Client: The target is a sensor histidine kinase from Streptomyces, possibly just one domain of it.

Target sequence: MTLPLRDRVALGLAAGLAGSGLALYVRRLRAVARAEAGYLRGLHDTAALSQAAGAPDAVVEQVGRRLAETLALRDWRFEYGSLLGHPARLTQDGEVLVDRRPWDVERRGWPEGEIELRAGANGHYRGRFLVRPTPGTVPSRQVRLVAVTLADQAGAALDAA

Starting minibinder: SRLEELVDRYEEAAAEARRVFRRIARSDDYSDERKAEIQRRMRVEAVDVATTLLELLEDPDATEDEVEEVVNDFPIRVDYYARL

Structure prediction before any mutation:
Amino acid sequence: MTLPLRDRVALGLAAGLAGSGLALYVRRLRAVARAEAGYLRGLHDTAALSQAAGAPDAVVEQVGRRLAETLALRDWRFEYGSLLGHPARLTQDGEVLVDRRPWDVERRGWPEGEIELRAGANGHYRGRFLVRPTPGTVPSRQVRLVAVTLADQAGAALDAA
Amino acid sequence: SRLEELVDRYEEAAAEARRVFRRIARSDDYSDERKAEIQRRMRVEAVDVATTLLELLEDPDATEDEVEEVVNDFPIRVDYYARL
Repeated sequence: MTLPLRDRVALGLAAGLAGSGLALYVRRLRAVARAEAGYLRGLHDTAALSQAAGAPDAVVEQVGRRLAETLALRDWRFEYGSLLGHPARLTQDGEVLVDRRPWDVERRGWPEGEIELRAGANGHYRGRFLVRPTPGTVPSRQVRLVAVTLADQAGAALDAA
Repeated sequence: SRLEELVDRYEEAAAEARRVFRRIARSDDYSDERKAEIQRRMRVEAVDVATTLLELLEDPDATEDEVEEVVNDFPIRVDYYARL
């Protein structure tokens, strides 16, 4: 009996998760993890306010304003260190991913919700901008790459600090 | 194989996460409250990785590239806390 490739990958990753390979154990961890993630998302919003309530880096504020001008944003925010959730993502190559799959932003426009731009340098992640574009905007790839460069500048400044 | 590489990368990231978790627990640099908050955030990130992988493993349309992206994000999440 031969399992499909995806089932073999599933069994391998399940075996490696949390130091346990048992599918039932992994399913129990999944249930607990989802309940805890929901609870911690509520606390994370409070903790994110505490994290942001400190003196925010001036470079993050400056870059955020530049991003708002470049992408015609309605608003933006910055999260230090979190990669929670599955927001749409503007990648280093200027491509847009929704649910980890390519999204033709030039044909379809921006997806709904927040768009993630990661900020990091020298292989070290520092945080992410979560931006909300003005509906109806359709940025060129060149404009998207400028936005990526701006986020990288914030990442470099945060890494140097 | 690609499968073995992904499992190895996940296990390495999990092992590193456990090392960082213990280092924070033993540190003199943080108050007990700050330690608890850092460790709680690390657990939430690790749980998010695990739950996302489980969802992809149950999705018949999920690709190996999607799984690899989630696995590759784990060490990125851990690295942030390692450098605090």

Consultant: All the structures and outcomes here are computed, so they reflect predicted interfaces and not measured affinities.

Client: The first trial puts E12A and E16F into the binder's first helix. What do those glutamates touch?

Consultant: Neither has a lasting contact with the target. The mutant ranks about level with the starting design, which remains the template. The new side chains find no partners either, which probably explains the tie, although the binder shifts and its I76 leaves the target's L83.

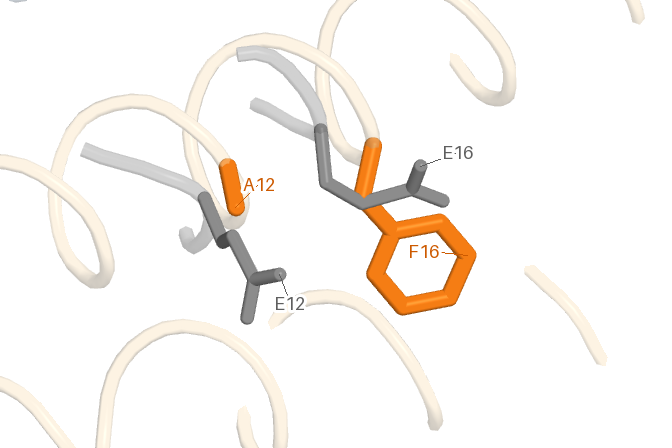
E12A and E16F, with old side chains gray and new ones orange; target residues, blue in close-ups, are too distant to be drawn here. Only one of the repeated predictions is pictured each time, with dashes for its possible hydrogen bonds; some don't hold up in repeat predictions, and the text doesn't count them.

Client: What about D48H, in helix 2?

Consultant: D48 rests against the target's L84. With histidine, predicted binding is far weaker, and the binder cannot be placed with confidence. That leaves no new contacts to interpret, but a bulkier ring without the negative charge may be a poor fit against this target loop.

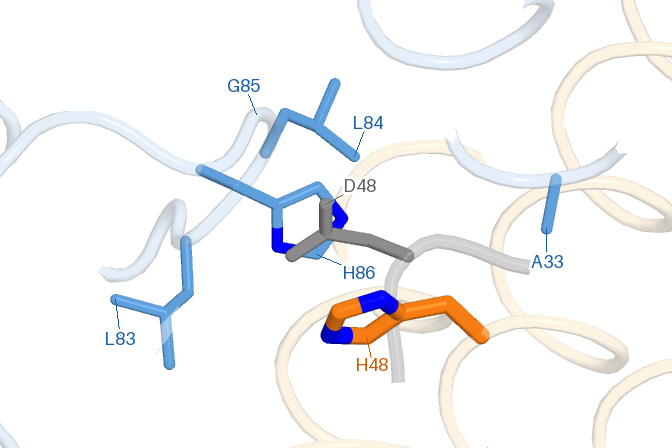
D48H with the target's A33, L83, L84, G85 and H86.

Client: In helix 3, R77 lies against the target's L83 and hydrogen-bonds to its backbone. How does R77V do?

Consultant: It ranks higher and becomes the template. Valine gives up the hydrogen bond but still meets L83. The binder resettles, bringing its E45 against the target's S82 and parting its Y80 from the target's Y80. A compact hydrophobic group plausibly suits the neighboring leucine better than a long, charged one.

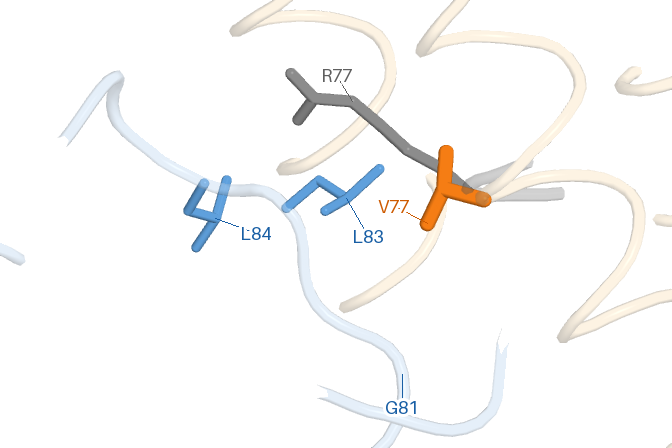
R77V beside the target's G81, L83 and L84.

Client: And R83L, farther along that helix?

Consultant: The binder's R83 leans on the target's H124 and hydrogen-bonds to it, while sitting near the like-charged R126. Predicted binding is weaker with leucine. It still touches H124 but cannot hydrogen-bond, and the binder moves, separating its E45 from the target's S82. Removing the charge repulsion apparently does not make up for what arginine provides.

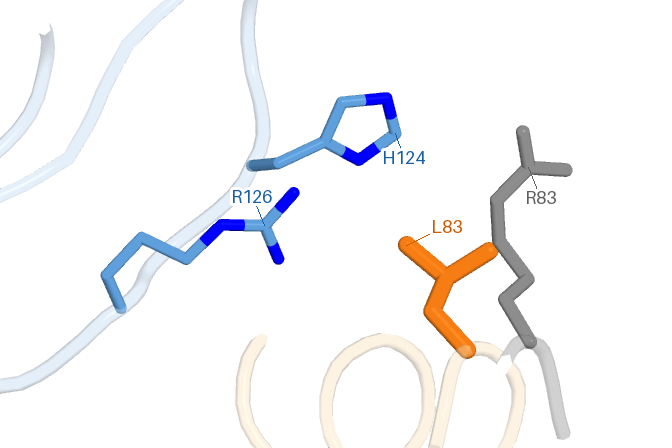
R83L with the target's H124 and R126.

Client: Suppose that arginine changes through R83K, together with V44Y in helix 2, where the valine touches the target's L84.

Consultant: The pair ranks lower than the template. In a shifted arrangement, K83 keeps both the contact and the hydrogen bond with the target's H124, while Y44 meets the target's L40 instead of L84. Losing the valine's fit could be the cost, but lysine may also be an imperfect substitute, and this trial cannot separate them.

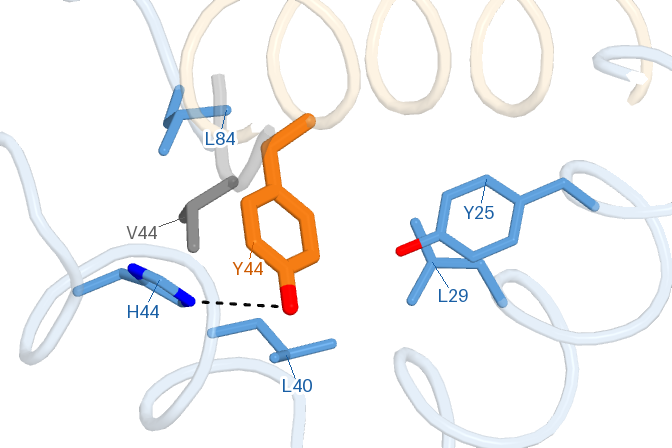
V44Y among the target's Y25, L29, L40, H44 and L84.

Client: What happens when E16F is paired with I76A?

Consultant: E16 has no regular partner, while I76, in helix 3, sits against the target's L83 and Y125. Predicted binding is stronger, and both mutations enter the template. F16 stays clear of the target, and A76 only grazes Y125. As the binder repositions, its V7 reaches the target's L5 and R8, and its D8 forms a salt bridge with R8. A smaller residue at 76 may allow that movement, but neither mutation is tested alone.

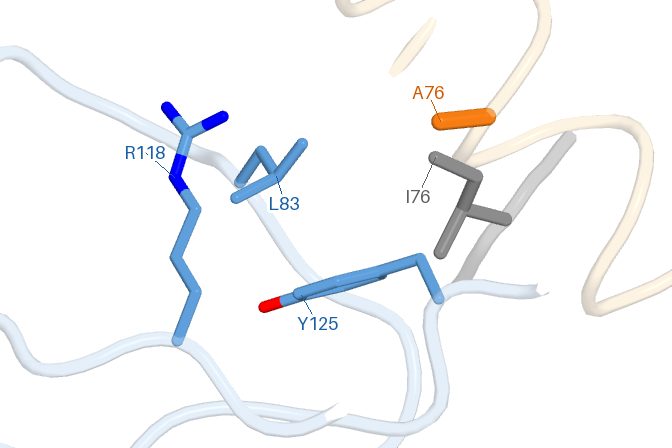
I76A near the target's L83, R118 and Y125.

Client: The binder's R41, in helix 2, hydrogen-bonds to the backbone of the target's Y80. What does R41L do?

Consultant: It lowers the ranking. Leucine merely brushes the target's A47, and the binder shifts, losing the contacts that V7 and D8 have just gained. Arginine's long reach and ability to donate hydrogen bonds probably help hold the binder in place, and leucine offers neither.

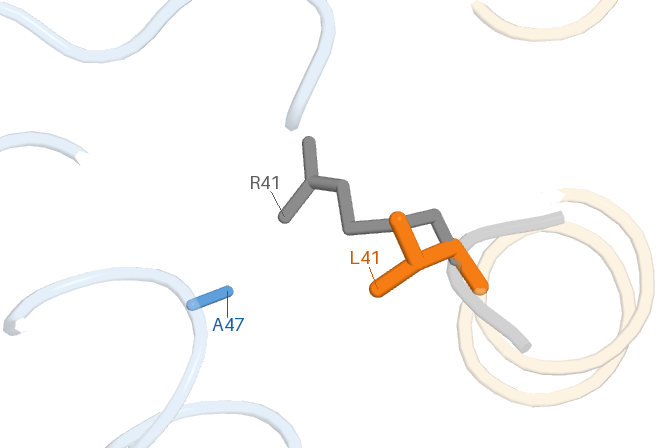
R41L and the target's A47, with the old binder superimposed on the new pose.

Client: How about Y81F in helix 3, where the tyrosine just skims the target's G81?

Consultant: Predicted binding is essentially unchanged, so the template keeps tyrosine. Phenylalanine skims G81 in the same way, and elsewhere the binder's F21 picks up the target's L17. The hydroxyl seems to contribute little at this position.

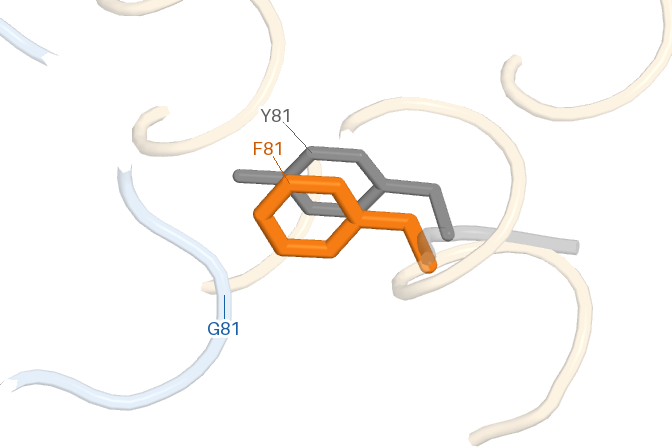
Y81F next to the target's G81.

Client: R34, in helix 2, has no consistent contact with the target. What comes of R34L?

Consultant: The design ranks lower. Leucine makes only glancing contact with the target's A52. The binder's V44 gains the target's A33, while its E11 loses the target's R8. These small changes do not clearly explain the drop.

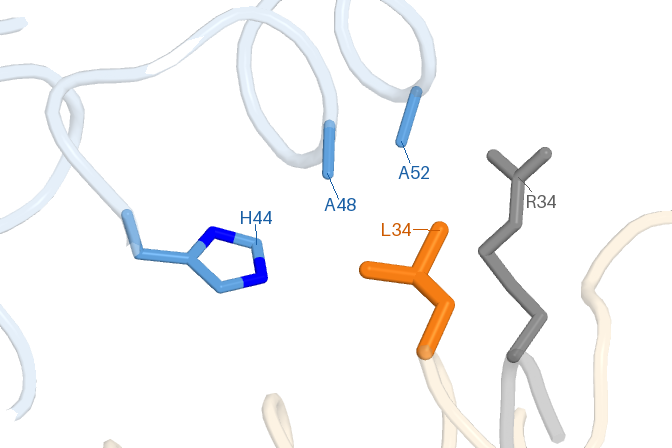
R34L with the target's H44, A48 and A52.

Client: And A50L, in the same helix?

Consultant: A50 nestles against the target's L13. Leucine makes predicted binding weaker. Despite its size it hardly reaches L13, because the binder sits differently. The binder's Y10 trades the target's V9 for L13, and its D8 loses the salt bridge to the target's R8. Alanine probably lets the helices approach in a way that leucine obstructs.

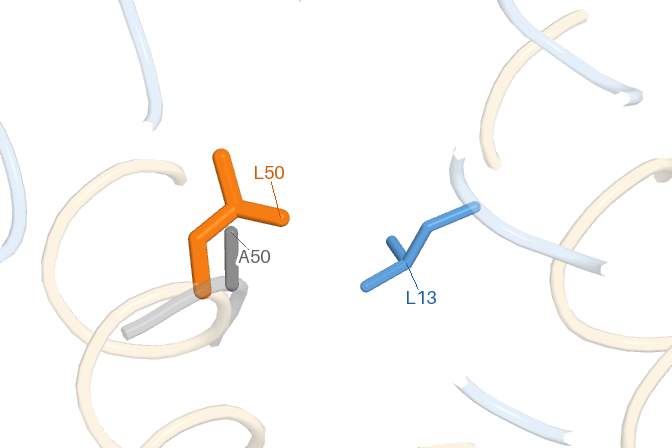
A50L and the target's L13, with the old binder overlaid on the new pose.

Client: Back at the binder's R41, with its hydrogen bond to the target's Y80 backbone, what about R41E?

Consultant: That ranks far lower. Glutamate holds no lasting contact with the target. Like leucine, it cannot donate the hydrogen bond, and it also brings negative charge near the target's D45, which may be why it fares worse still.

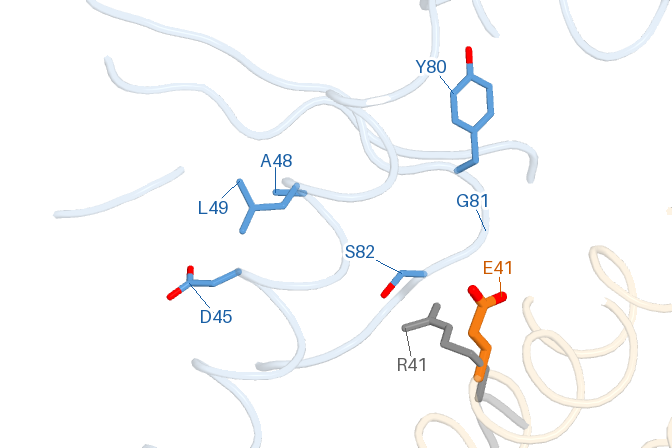
R41E among the target's D45, A48, L49, Y80, G81 and S82.

Client: T52, in helix 2, rests on the target's H86. How does T52S compare?

Consultant: The ranking is about the same, and threonine stays. Serine hydrogen-bonds to the target's R100 instead, while the binder's E69 loses its contact and salt bridge with that arginine. The gain and the losses may roughly cancel.

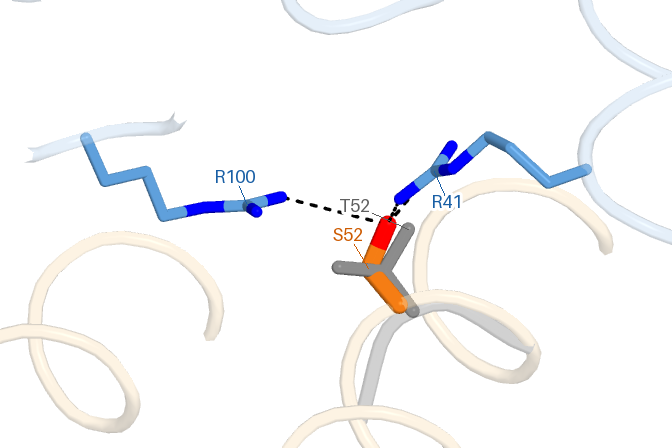
T52S with the target's R41 and R100, the old binder laid over the new pose.

Client: What about R40H, at a helix 2 position with no persistent target partner?

Consultant: Predicted binding holds level, and the template stays as it is. The binder moves, but histidine only brushes the target's S50. Neither side chain appears to do much at the interface.

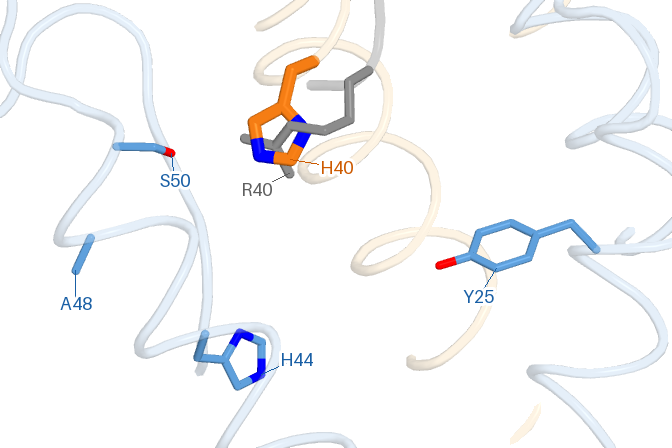
R40H near the target's Y25, H44, A48 and S50.

Client: The next trial combines R18E in helix 1 with D79Y in helix 3.

Consultant: R18 lies across the target's A15 and G16, and D79 hydrogen-bonds to the target's H124. Together the mutations rank far lower. E18 loses touch with the target, and Y79 leans on H124 without the hydrogen bond. The binder also shifts, breaking its E69 salt bridge to the target's R100. Both positions give something up, so either could be responsible.

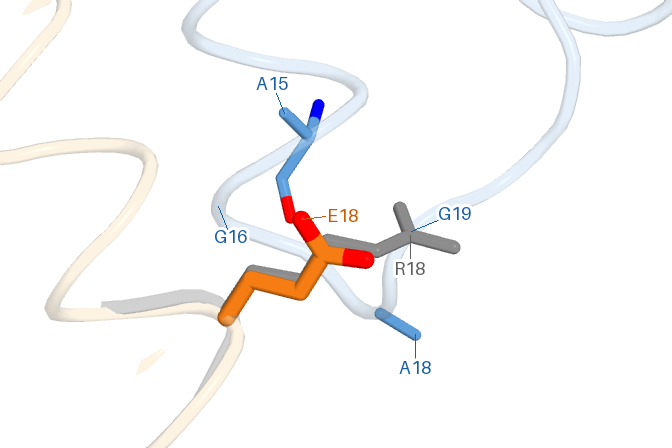
R18E with the target's A15, G16, A18 and G19, the old binder superimposed on the new pose.

Client: And E37P in helix 2 with E66Y in helix 3?

Consultant: E37 has no regular target contact, while E66 touches the target's R100 and forms a salt bridge with R101. Predicted binding is far weaker. P37 touches nothing on the target, and Y66 contacts both arginines, hydrogen-bonding to R101 and the R100 backbone. However, the salt bridge is gone, as are the hydrogen bonds from the binder's E45 and D48 to the target's L83 and G85 backbone. Proline may distort helix 2, or the lost charge may matter, or both.

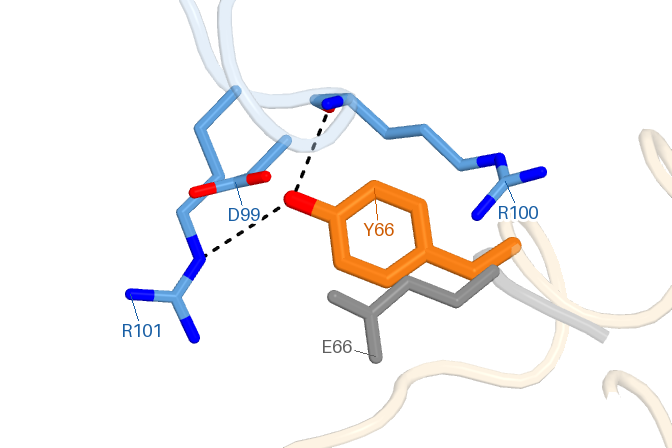
E66Y beside the target's D99, R100 and R101.

Client: What does R18Y do by itself, given that the arginine lies on the target's A15 and G16?

Consultant: It ranks lower. Tyrosine meets the target's A18 and G19 instead, and the binder's F21 gains contacts with the target's G16, G19 and S20. Meanwhile the binder's D48 loses its hydrogen bond to the target's G85 backbone. The added contacts may come at the expense of a good fit along that loop.

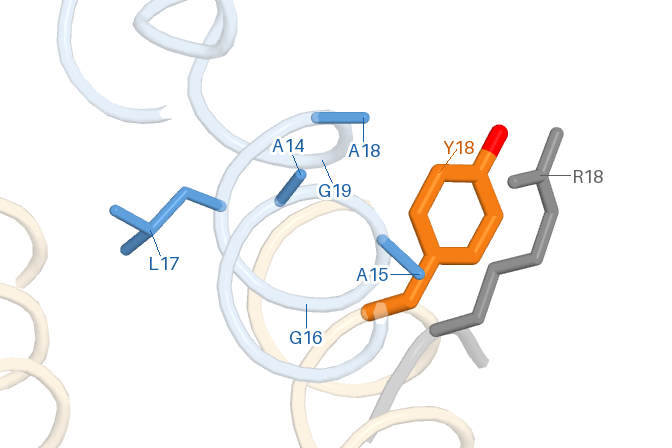
R18Y along the target's A14, A15, G16, L17, A18 and G19.

Client: How about E66D, where the glutamate touches the target's R100 and pairs with R101?

Consultant: Predicted binding is stronger, and this becomes the template. Aspartate retains the R100 contact and the R101 salt bridge. The binder adjusts, and its V7 and D8 let go of the target's L5 and R8. A shorter acid may hold the charge pair in a better geometry, though the contacts alone do not account for the gain.

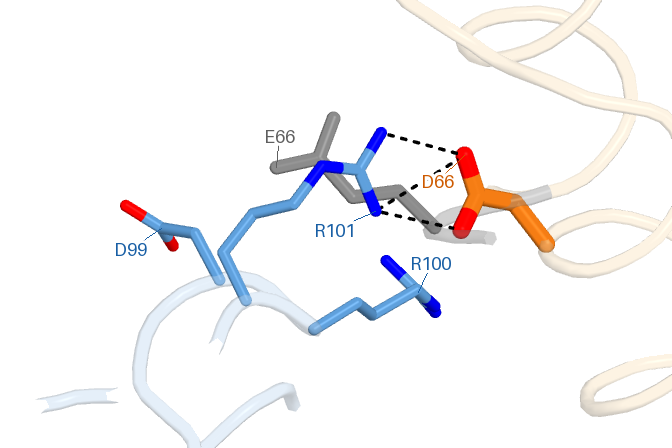
E66D with the target's D99, R100 and R101.

Client: A13, in helix 1, makes no lasting target contact. What happens with A13I?

Consultant: The design ranks far lower and is not kept. Isoleucine does not engage the target either, yet the binder shifts, bringing its E11 to the target's G12, and its A14 and R18 to the target's G16. Those gains do not explain the loss. The larger, branched side chain may disturb how the binder's own helices fit together.

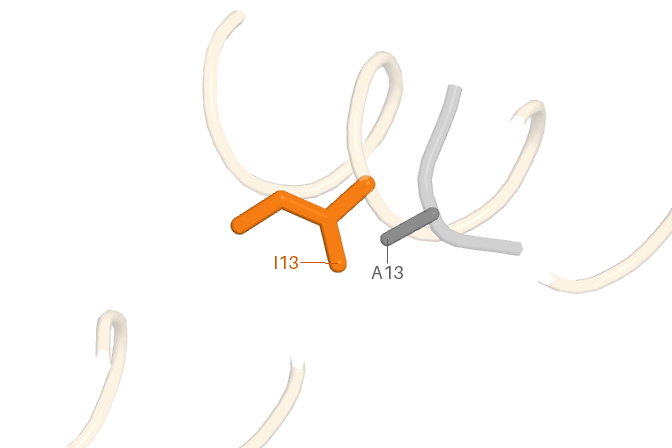
A13I, with no target residue near enough to be drawn.

Client: Which design is best overall?

Consultant: The one carrying E16F, E66D, I76A and R77V. It ranks far higher than the start, and its interface is predicted with confidence.

Final sequence: SRLEELVDRYEEAAAFARRVFRRIARSDDYSDERKAEIQRRMRVEAVDVATTLLELLEDPDATEDDVEEVVNDFPAVVDYYARL

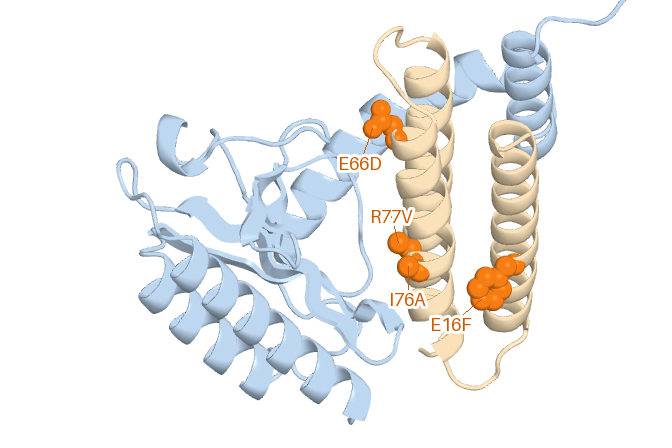
The final complex, with the target pale blue, the binder pale orange and the side chains that differ from the start as orange spheres.

Client: So what does this target want from a binder?

Consultant: The predictions favor a close fit around the target's loop from G81 to H86. The binder's V44 and V77 supply compact hydrophobic surfaces for the target's L84 and L83, while its E45 and D48 hydrogen-bond to the loop's backbone. A small polar residue at binder position 52 suffices, whether threonine or serine.

They also favor acids facing the target's arginines: the binder's D66 pairs with R101, E69 with R89 and R100, and D73 with R118. Nearby, the binder's D79 and R83 hydrogen-bond to the target's H124, and R83 also pairs with the target's D159. The binder's Y80 rests against the target's Y80, G81 and R126, and its L3 and L57 cover the target's V9. Several of these positions are never mutated, so their roles rest on modelled contacts alone.

Elsewhere on the binder, the predictions favor keeping arginine at 18, 34 and 41, and alanine at 13 and 50. They argue against leucine at 83 and, most strongly among single mutations, against histidine at 48, glutamate at 41 and isoleucine at 13. In these models, preserving the fit and the charge pairs seems to count for more than adding bulk.